Q: What surface of the target does this minibinder cover?

A: It lies over a short helix of the molybdenum cofactor guanylyltransferase from Notoacmeibacter, reaching the following loop and a nearby strand. The patch has hydrophobic side chains flanked by charged ones. All structures and binding effects here are model predictions, and experiments might show something different.

Q: The target sequence is: MQPAGIILAGGEARRMGGRDKPLLELAGKPLMGHIVERLSPQVSSLAISANGDPERFSRFALPVLPDDTPMGPLSGVLSGMDWAASLENPPRQIVTIAGDTPFVPRDLVLRFDIAAEGEAERIVLATSNGRRHPTICLWPVSLRHALRRWLAESESSKVLGFIHRHDFSLADFQTAEDADPFFNINTPEDLEAARIRAEDES

The starting binder is: QDELYDEILDLMRERRRRQRRARAADGDDDDDDDYYSEEDLARDERILRKVLKRRQGARFNEERYEELLRALRRDRQ

Predicted complex (target, then binder):
């Protein structure tokens, strides 16, 4: 069974002028729209994890999972695991992606499956161009109980701290050139660079 | 469907090249750089079967899977 997908759209995604980065326009559609288009074919179900008013994402017609805790990305991951476990046909895994990564690979889940070596109980952590991307992972749903305890007992919200306590592997997405698939939008210059890249790819 | 097998083959070859580079960086003599061991091959065969069955289910084609394995075995050079 394919994993369920969780787009992490809360918290740190609000750097550009106090606006939600996933709703910024790129090549005629919001960043969230690019992510949904690329990730939806790879997952069995898709949801958005976000703080605040869910109506701002209503046009995507996806469940919005509330993330009321300021515990960083792991609280969104836990909400996603709990949601996936509640589905009528629960997947064994979820895949997470940050809401500011519009060029997410169309083979993300395939590469994760290979890096996991077919093991359903292994975390896979994405890397590209020498960087680890803790918000871009494949997670066993079975870890939700351990993650809940970690968040309750730990002062740290560091994703890598949790990952390193469990069986995990790396999936490397390094390309020979410019095209980091996990390029994220943090500044107006980033958005302009992304616009140029999107036009060249069209 | 056929594009999946080609994509997987390319990804397994890429994974293999990264493993070679990682072993070379350990500072051993050149002999270790060539090794795609029988143990490595058996692991890759297990991975391929699991990944393909998960993604294709009832459409899993044993003949195409064996073609893929032959290609990987030739890459042991």
């Amino acid at each position: 069974m394919q994993p369920a997908g969780i787009i992490l759209a809360g918290g740190e995604a609000r750097r550009m002028g106090g606006r939600d980065k996933p709703l910024l326009e790129l090549a005629g559609k919001p960043l969230m729209g690019h992510i949904v288009e690329r990730l939806s074919p790879q997952v069995s179900s898709l949801a958005i994890s976000a703080n605040g008013d869910p109506e701002r994402f209503s046009r995507f017609a996806l469940p919005v999972l509330p993330d009321d805790t300021p515990m960083g990305p792991l609280s969104g991951v836990l909400s996603g695991m709990d949601w996936a476990a509640s589905l009528e046909n629960p997947p064994r895994q979820i895949v997470t992606i940050a809401g500011d990564t519009p060029f997410v690979p169309r083979d993300l889940v395939l590469r994760f499956d290979i890096a996991a070596e077919g093991e359903a109980e292994r975390i896979v952590l994405a890397t590209s161009n020498g960087r680890r991307h803790p918000t871009i992972c494949l997670w066993p749903v079975s870890l939700r109980h351990a993650l809940r305890r970690w968040l309750a007992e730990s002062e740290s919200s560091k994703v890598l701290g949790f990952i390193h306590r469990h069986d995990f592997s790396l999936a490397d997405f390094q390309t020979a050139e410019d095209a980091d698939p996990f390029f994220n939008i943090n500044t107006p210059e980033d958005l302009e660079a992304a616009r140029i890249r999107a036009e060249d790819e069209s | 469907q056929d594009e999946l097998y080609d994509e997987i083959l390319d990804l397994m070859r890429e994974r293999r090249r990264r493993q070679r580079r990682a072993r070379a960086a350990d500072g051993d003599d050149d002999d270790d750089d060539d090794y795609y061991s029988e143990e490595d091959l058996a692991r890759d065969e297990r991975i391929l079967r699991k990944v393909l069955k998960r993604r294709q289910g009832a459409r899993f084609n044993e003949e195409r899977y064996e073609e893929l394995l032959r290609a990987l075995r030739r890459d042991r050079q």

How do they meet?

A: The binder's first two helices cover target L110 and I114, with salt bridges to target R111, D113, E117, E119 and D172. Each trial is compared with the parent, the best design so far.

Q: What does V51D do in the first trial?

A: The modelled interaction gets weaker. Binder V51 rests against target D113 and I114, whereas the variant has no reliable placement. Aspartate probably suits neither the hydrophobic neighbor nor the acidic one.

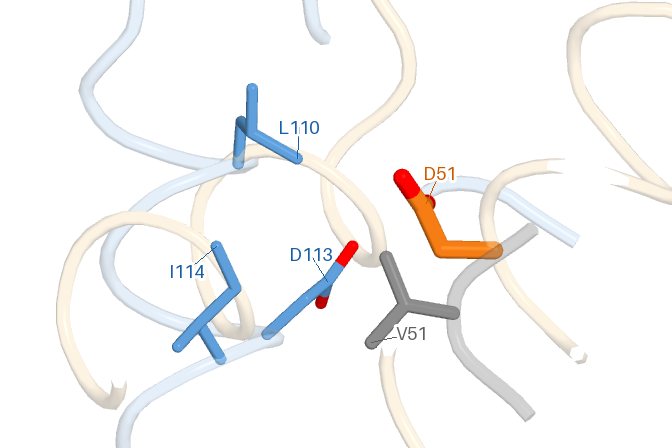
V51D overlaid on the parent's pose near target L110, D113 and I114, with the old side chain gray, the new one orange and target residues blue. Dashes in these pictures mark polar contacts in a single prediction; the text follows the consensus of the predictions, so the two can differ.

Q: And R55F?

A: It weakens the modelled interaction. Binder R55 lies against target L110 and forms a salt bridge with D113; with phenylalanine, the docking becomes uncertain. The ring offers D113 no polar partner, which may be the cost.

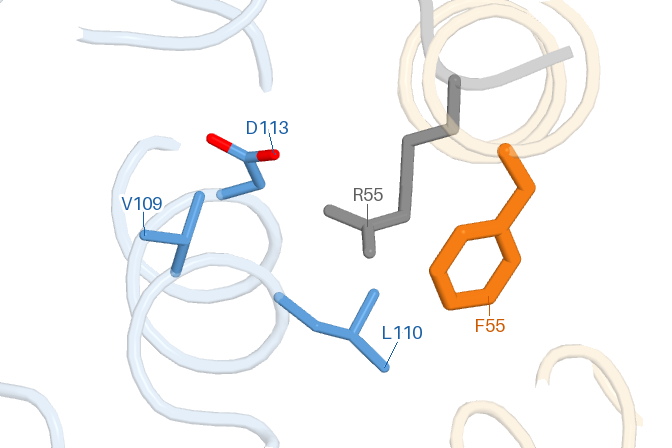
R55F beside target V109, L110 and D113.

Q: What about R43N?

A: The modelled interaction is essentially unchanged. Binder R43 only grazes target E117, and asparagine makes no lasting contact, so little seems at stake in this parent. R43 stays.

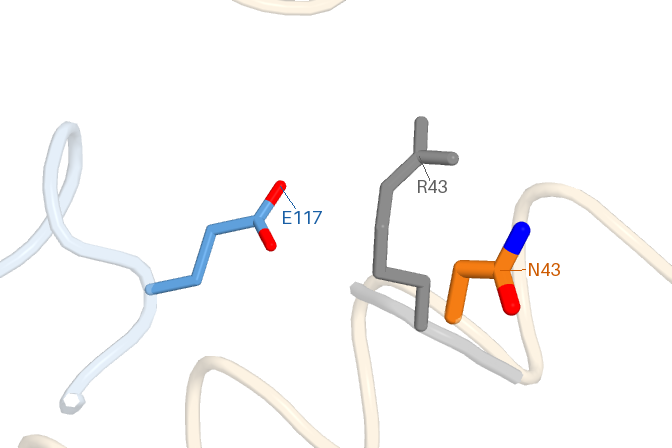
R43N near target E117.

Q: How does R15E/V51A/R54K fare?

A: The modelled interaction weakens, and no convincing complex emerges. In the parent, binder R15 pairs with target E117, V51 covers D113 and I114, and R54 hydrogen bonds to the G118 backbone. Charge reversal near E117 and reduced packing at 51 are plausible causes, but the replacements cannot be separated.

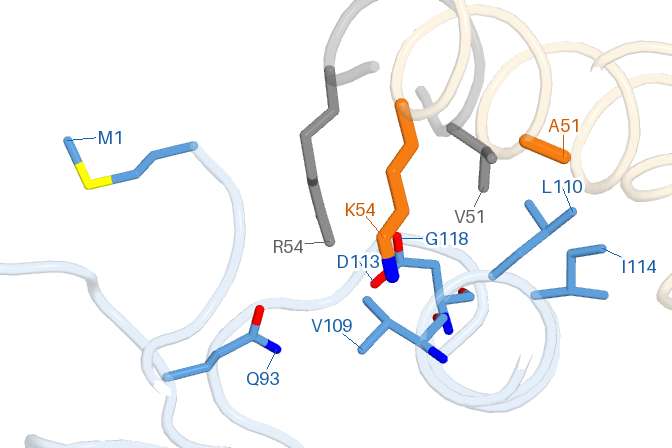
R54K and V51A overlaid on the parent's pose near target D113, I114 and G118.

Q: What happens with I8N/E14K?

A: The result is a weaker modelled interaction, with the binder's position unresolved. Its I8 normally touches target L110, and its E14 forms a salt bridge with R111. Asparagine makes a hydrophobic contact polar, while lysine puts like charges together; either could be responsible.

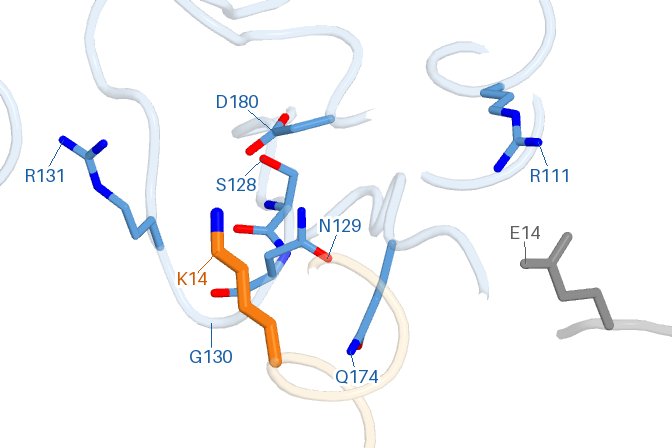
E14K overlaid on the parent's pose near target R111.

Q: And L11I/K50R?

A: The modelled interaction gets stronger, and this becomes the parent. Binder I11 touches target L110, R111 and I114, as leucine does. R50 keeps lysine's salt bridge with E119 and trades contact with G118 for a hydrogen bond to the E117 backbone, while binder R18 gains contact with target Q174. Arginine's extra hydrogen-bond donors may help, though neither replacement is tested alone.

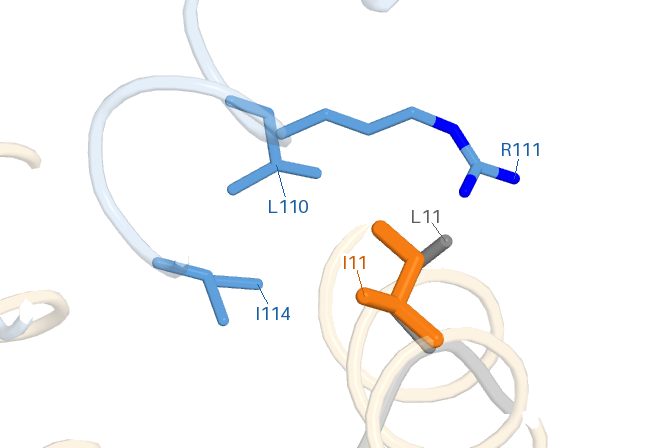
L11I against target L110, R111 and I114.

Q: What comes of L4M/R18Q/I47Y?

A: A much weaker modelled interaction, with no dependable pose. The parent's L4 touches target L110 and its I47 touches E117. Its R18 forms a salt bridge with D172 and hydrogen bonds to that residue's backbone and to Q174. Glutamine cannot supply the charge, and tyrosine may be too bulky, but the blame cannot be assigned.

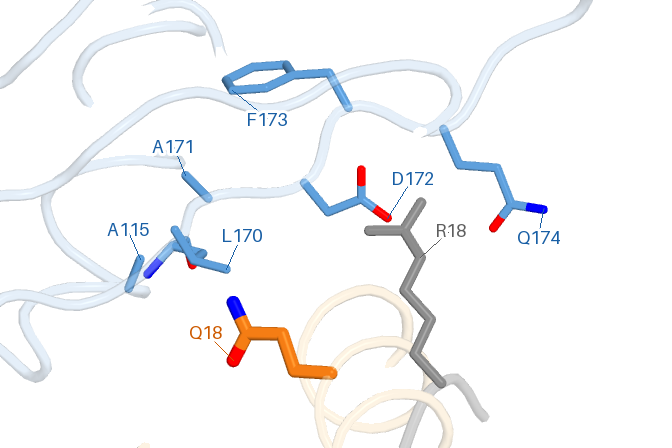
R18Q overlaid on the parent's pose near target D172, F173 and Q174.

Q: How about I47T?

A: This strengthens the modelled interaction and is carried forward. Where isoleucine touches target E117, threonine touches both E117 and I114. Binder R15 gains contact with target A115 and a hydrogen bond to the L170 backbone, and R43 settles against E117, while R54 stops resting on G118. A smaller, partly polar side chain may let the helices seat better.

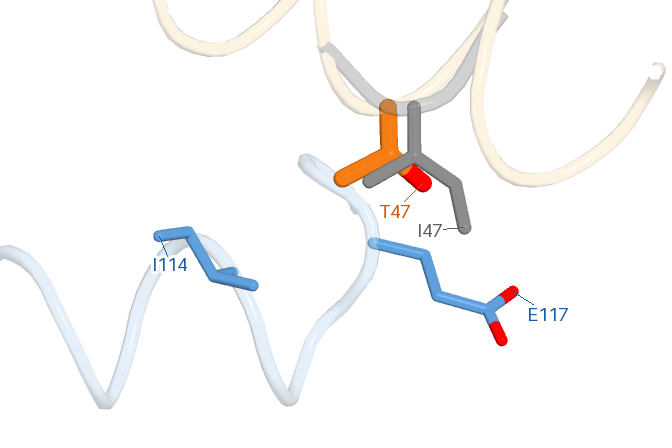
I47T beside target I114 and E117.

Q: What does R16M do?

A: The modelled interaction becomes weaker. Neither side chain at binder position 16 holds a contact with the target, yet binder E7 moves away from target D107 and L110, and I8 loses I114. The effect appears indirect, and the contacts do not reveal its origin.

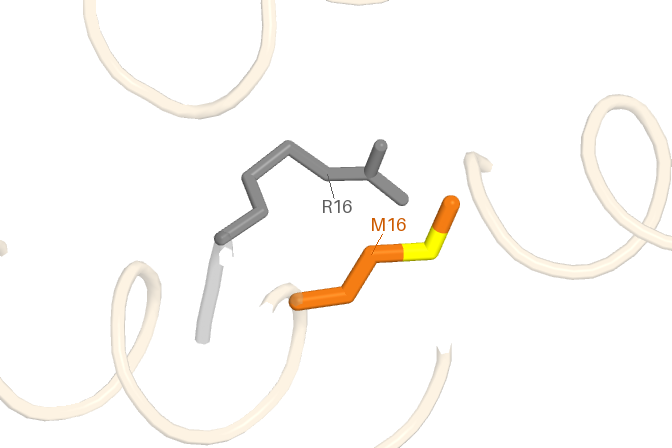
R16M, with no target residue close enough to be drawn.

Q: And R54K/R55W/F60Y?

A: The modelled interaction grows stronger, making this the new parent. Binder K54 keeps arginine's salt bridge with target D113 and gives up the hydrogen bond to the G118 backbone, but touches Q2 and hydrogen bonds to Q93. W55 still covers L110, adds Q2 and V109, and swaps the D113 salt bridge for a hydrogen bond. Position 60 stays clear of the target.

Unlike phenylalanine, tryptophan combines a ring with a hydrogen-bond donor, which may explain their different fortunes at 55. No trial isolates its contribution, however.

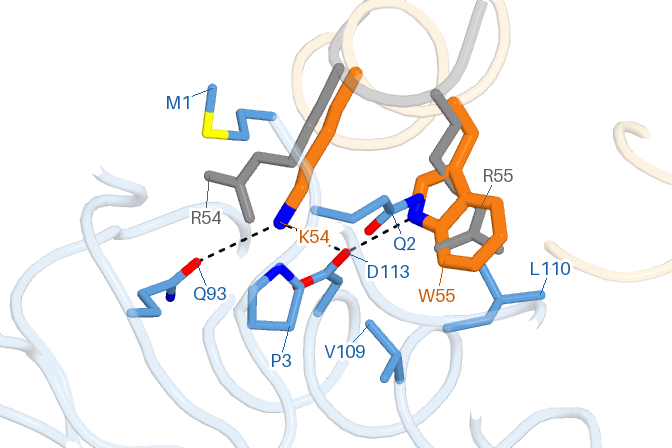
R54K and R55W near target Q2, Q93, V109, L110 and D113.

Q: What is the effect of E7A?

A: A weaker modelled interaction, so E7 stays. This binder glutamate sits near the like-charged target D107 but also leans on L110, while alanine holds no contact. Binder I8 loses L110 too, and T47 loses I114. New contacts from binder K54, R64 and E67 to target Q2, V43 and P41, respectively, suggest a shifted pose. The lost packing seems to outweigh any relief from repulsion.

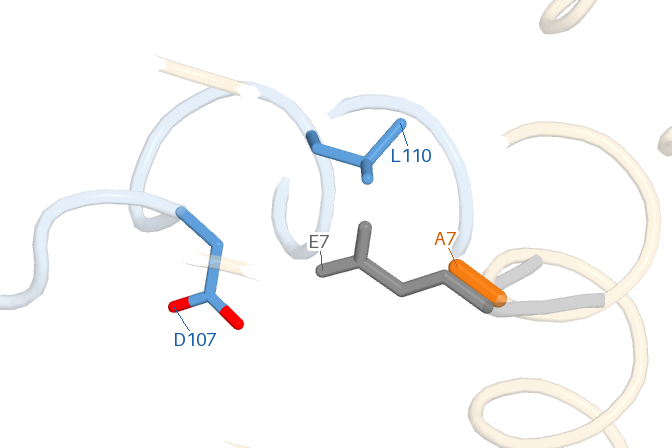
E7A near target D107 and L110.

Q: How does Y36L/D44L turn out?

A: The modelled interaction weakens sharply, leaving no trustworthy arrangement. Neither binder Y36, in a loop, nor D44, in the second helix, has a stable target contact in the parent. They may support the binder's own shape, but the interface offers no explanation.

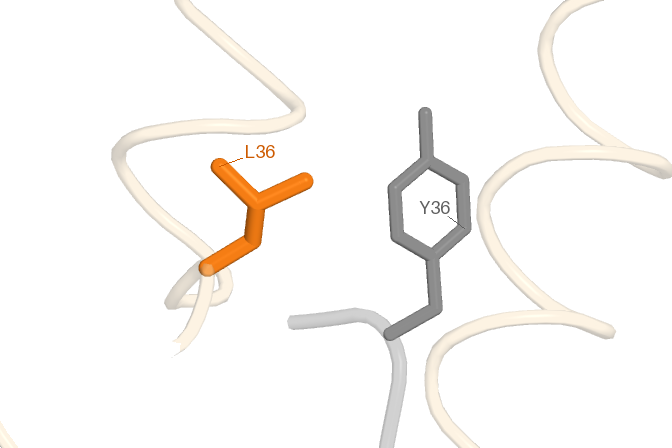
Y36L overlaid on the parent's pose, with no target residue close enough to be drawn.

Q: What about R15L/V51R?

A: The modelled interaction is far weaker, and the binder finds no clear placement. Leucine cannot make binder R15's side-chain hydrogen bond to the target L170 backbone. Arginine at 51 brings bulk and charge to the spot where valine fits against D113 and I114. Either could matter.

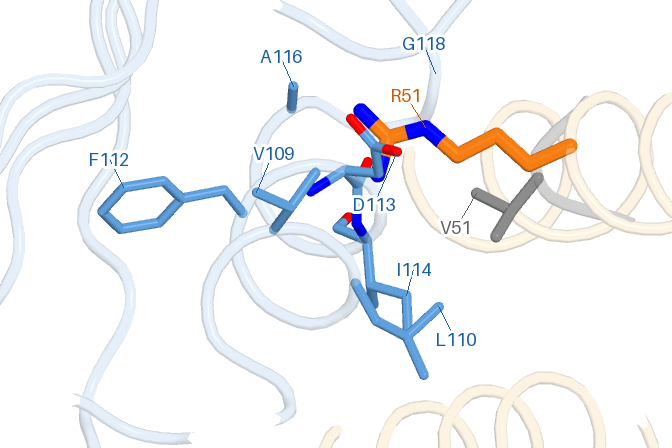
V51R overlaid on the parent's pose near target L110, D113 and I114.

Q: And R15A/Q19L/R70A?

A: This greatly weakens the modelled interaction and leaves the pose in doubt. Of these binder residues, only R15 consistently touches the target, at A115 and the L170 backbone. Losing its reach is the likeliest cause, although Q19 and R70 could act indirectly.

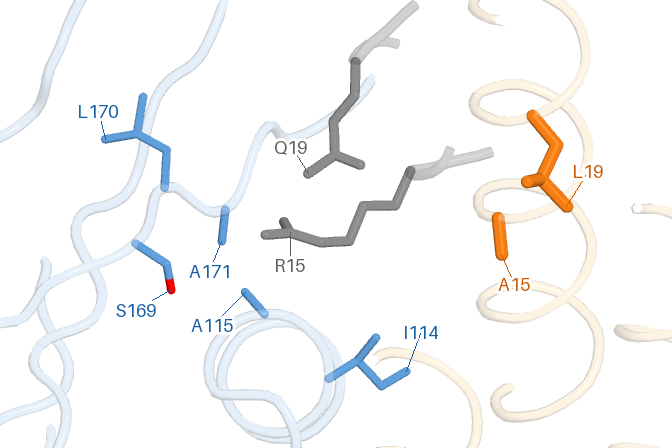
R15A and Q19L overlaid on the parent's pose near target A115 and L170.

Q: What does D34G do?

A: The modelled interaction gets much weaker, with no credible docking. Binder D34 lies in a loop and has no persistent target contact. Glycine might loosen that loop, but the contacts leave the result unexplained.

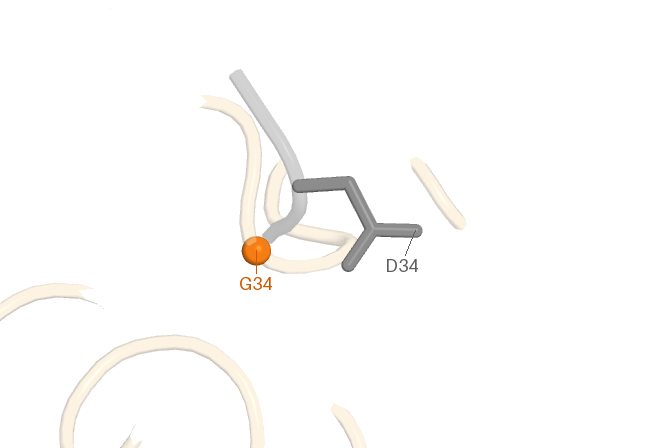
D34G, with no target residue close enough to be drawn.

Q: Which design is best overall?

A: The one carrying L11I/I47T/K50R/R54K/R55W/F60Y. Its modelled interaction is far stronger than the starting binder's, and its interface is predicted with confidence.

Its sequence is: QDELYDEILDIMRERRRRQRRARAADGDDDDDDDYYSEEDLARDERTLRRVLKKWQGARYNEERYEELLRALRRDRQ

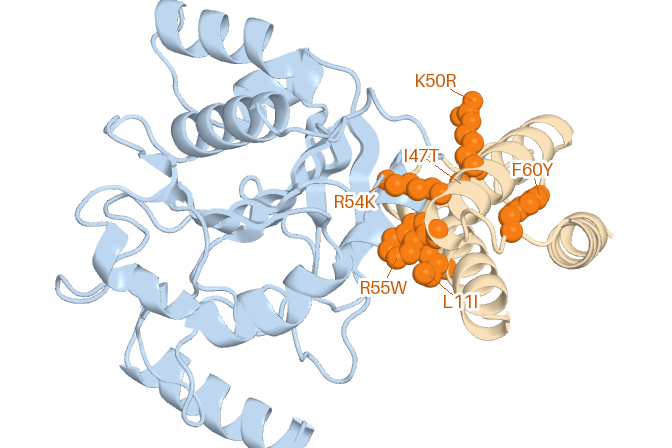
The final complex, with the target pale blue, the binder pale orange and side chains that differ from the start as orange spheres.

Q: What does this target want from a binder?

A: The predictions favor hydrophobic cover for target L110 and I114, supplied by binder I8, I11 and V51, with a compact threonine at 47. At 55, they favor a side chain that both packs on L110 and offers D113 a polar partner, as tryptophan does.

Around that center, they favor positive binder residues facing target acids: R18 at D172, R43 at E117, R50 at E119 and K54 at D113. Binder R15 adds a hydrogen bond to the target L170 backbone. Several of these preferences rest on grouped replacements or contacts alone, so they remain tentative.

The predictions argue against charge at binder position 51, phenylalanine at 55, trimming E7 to alanine and, less directly, giving up R15 or R18. They also discourage treating residues outside the interface as free to change, since replacing binder R16 or D34 alone weakens the modelled interaction.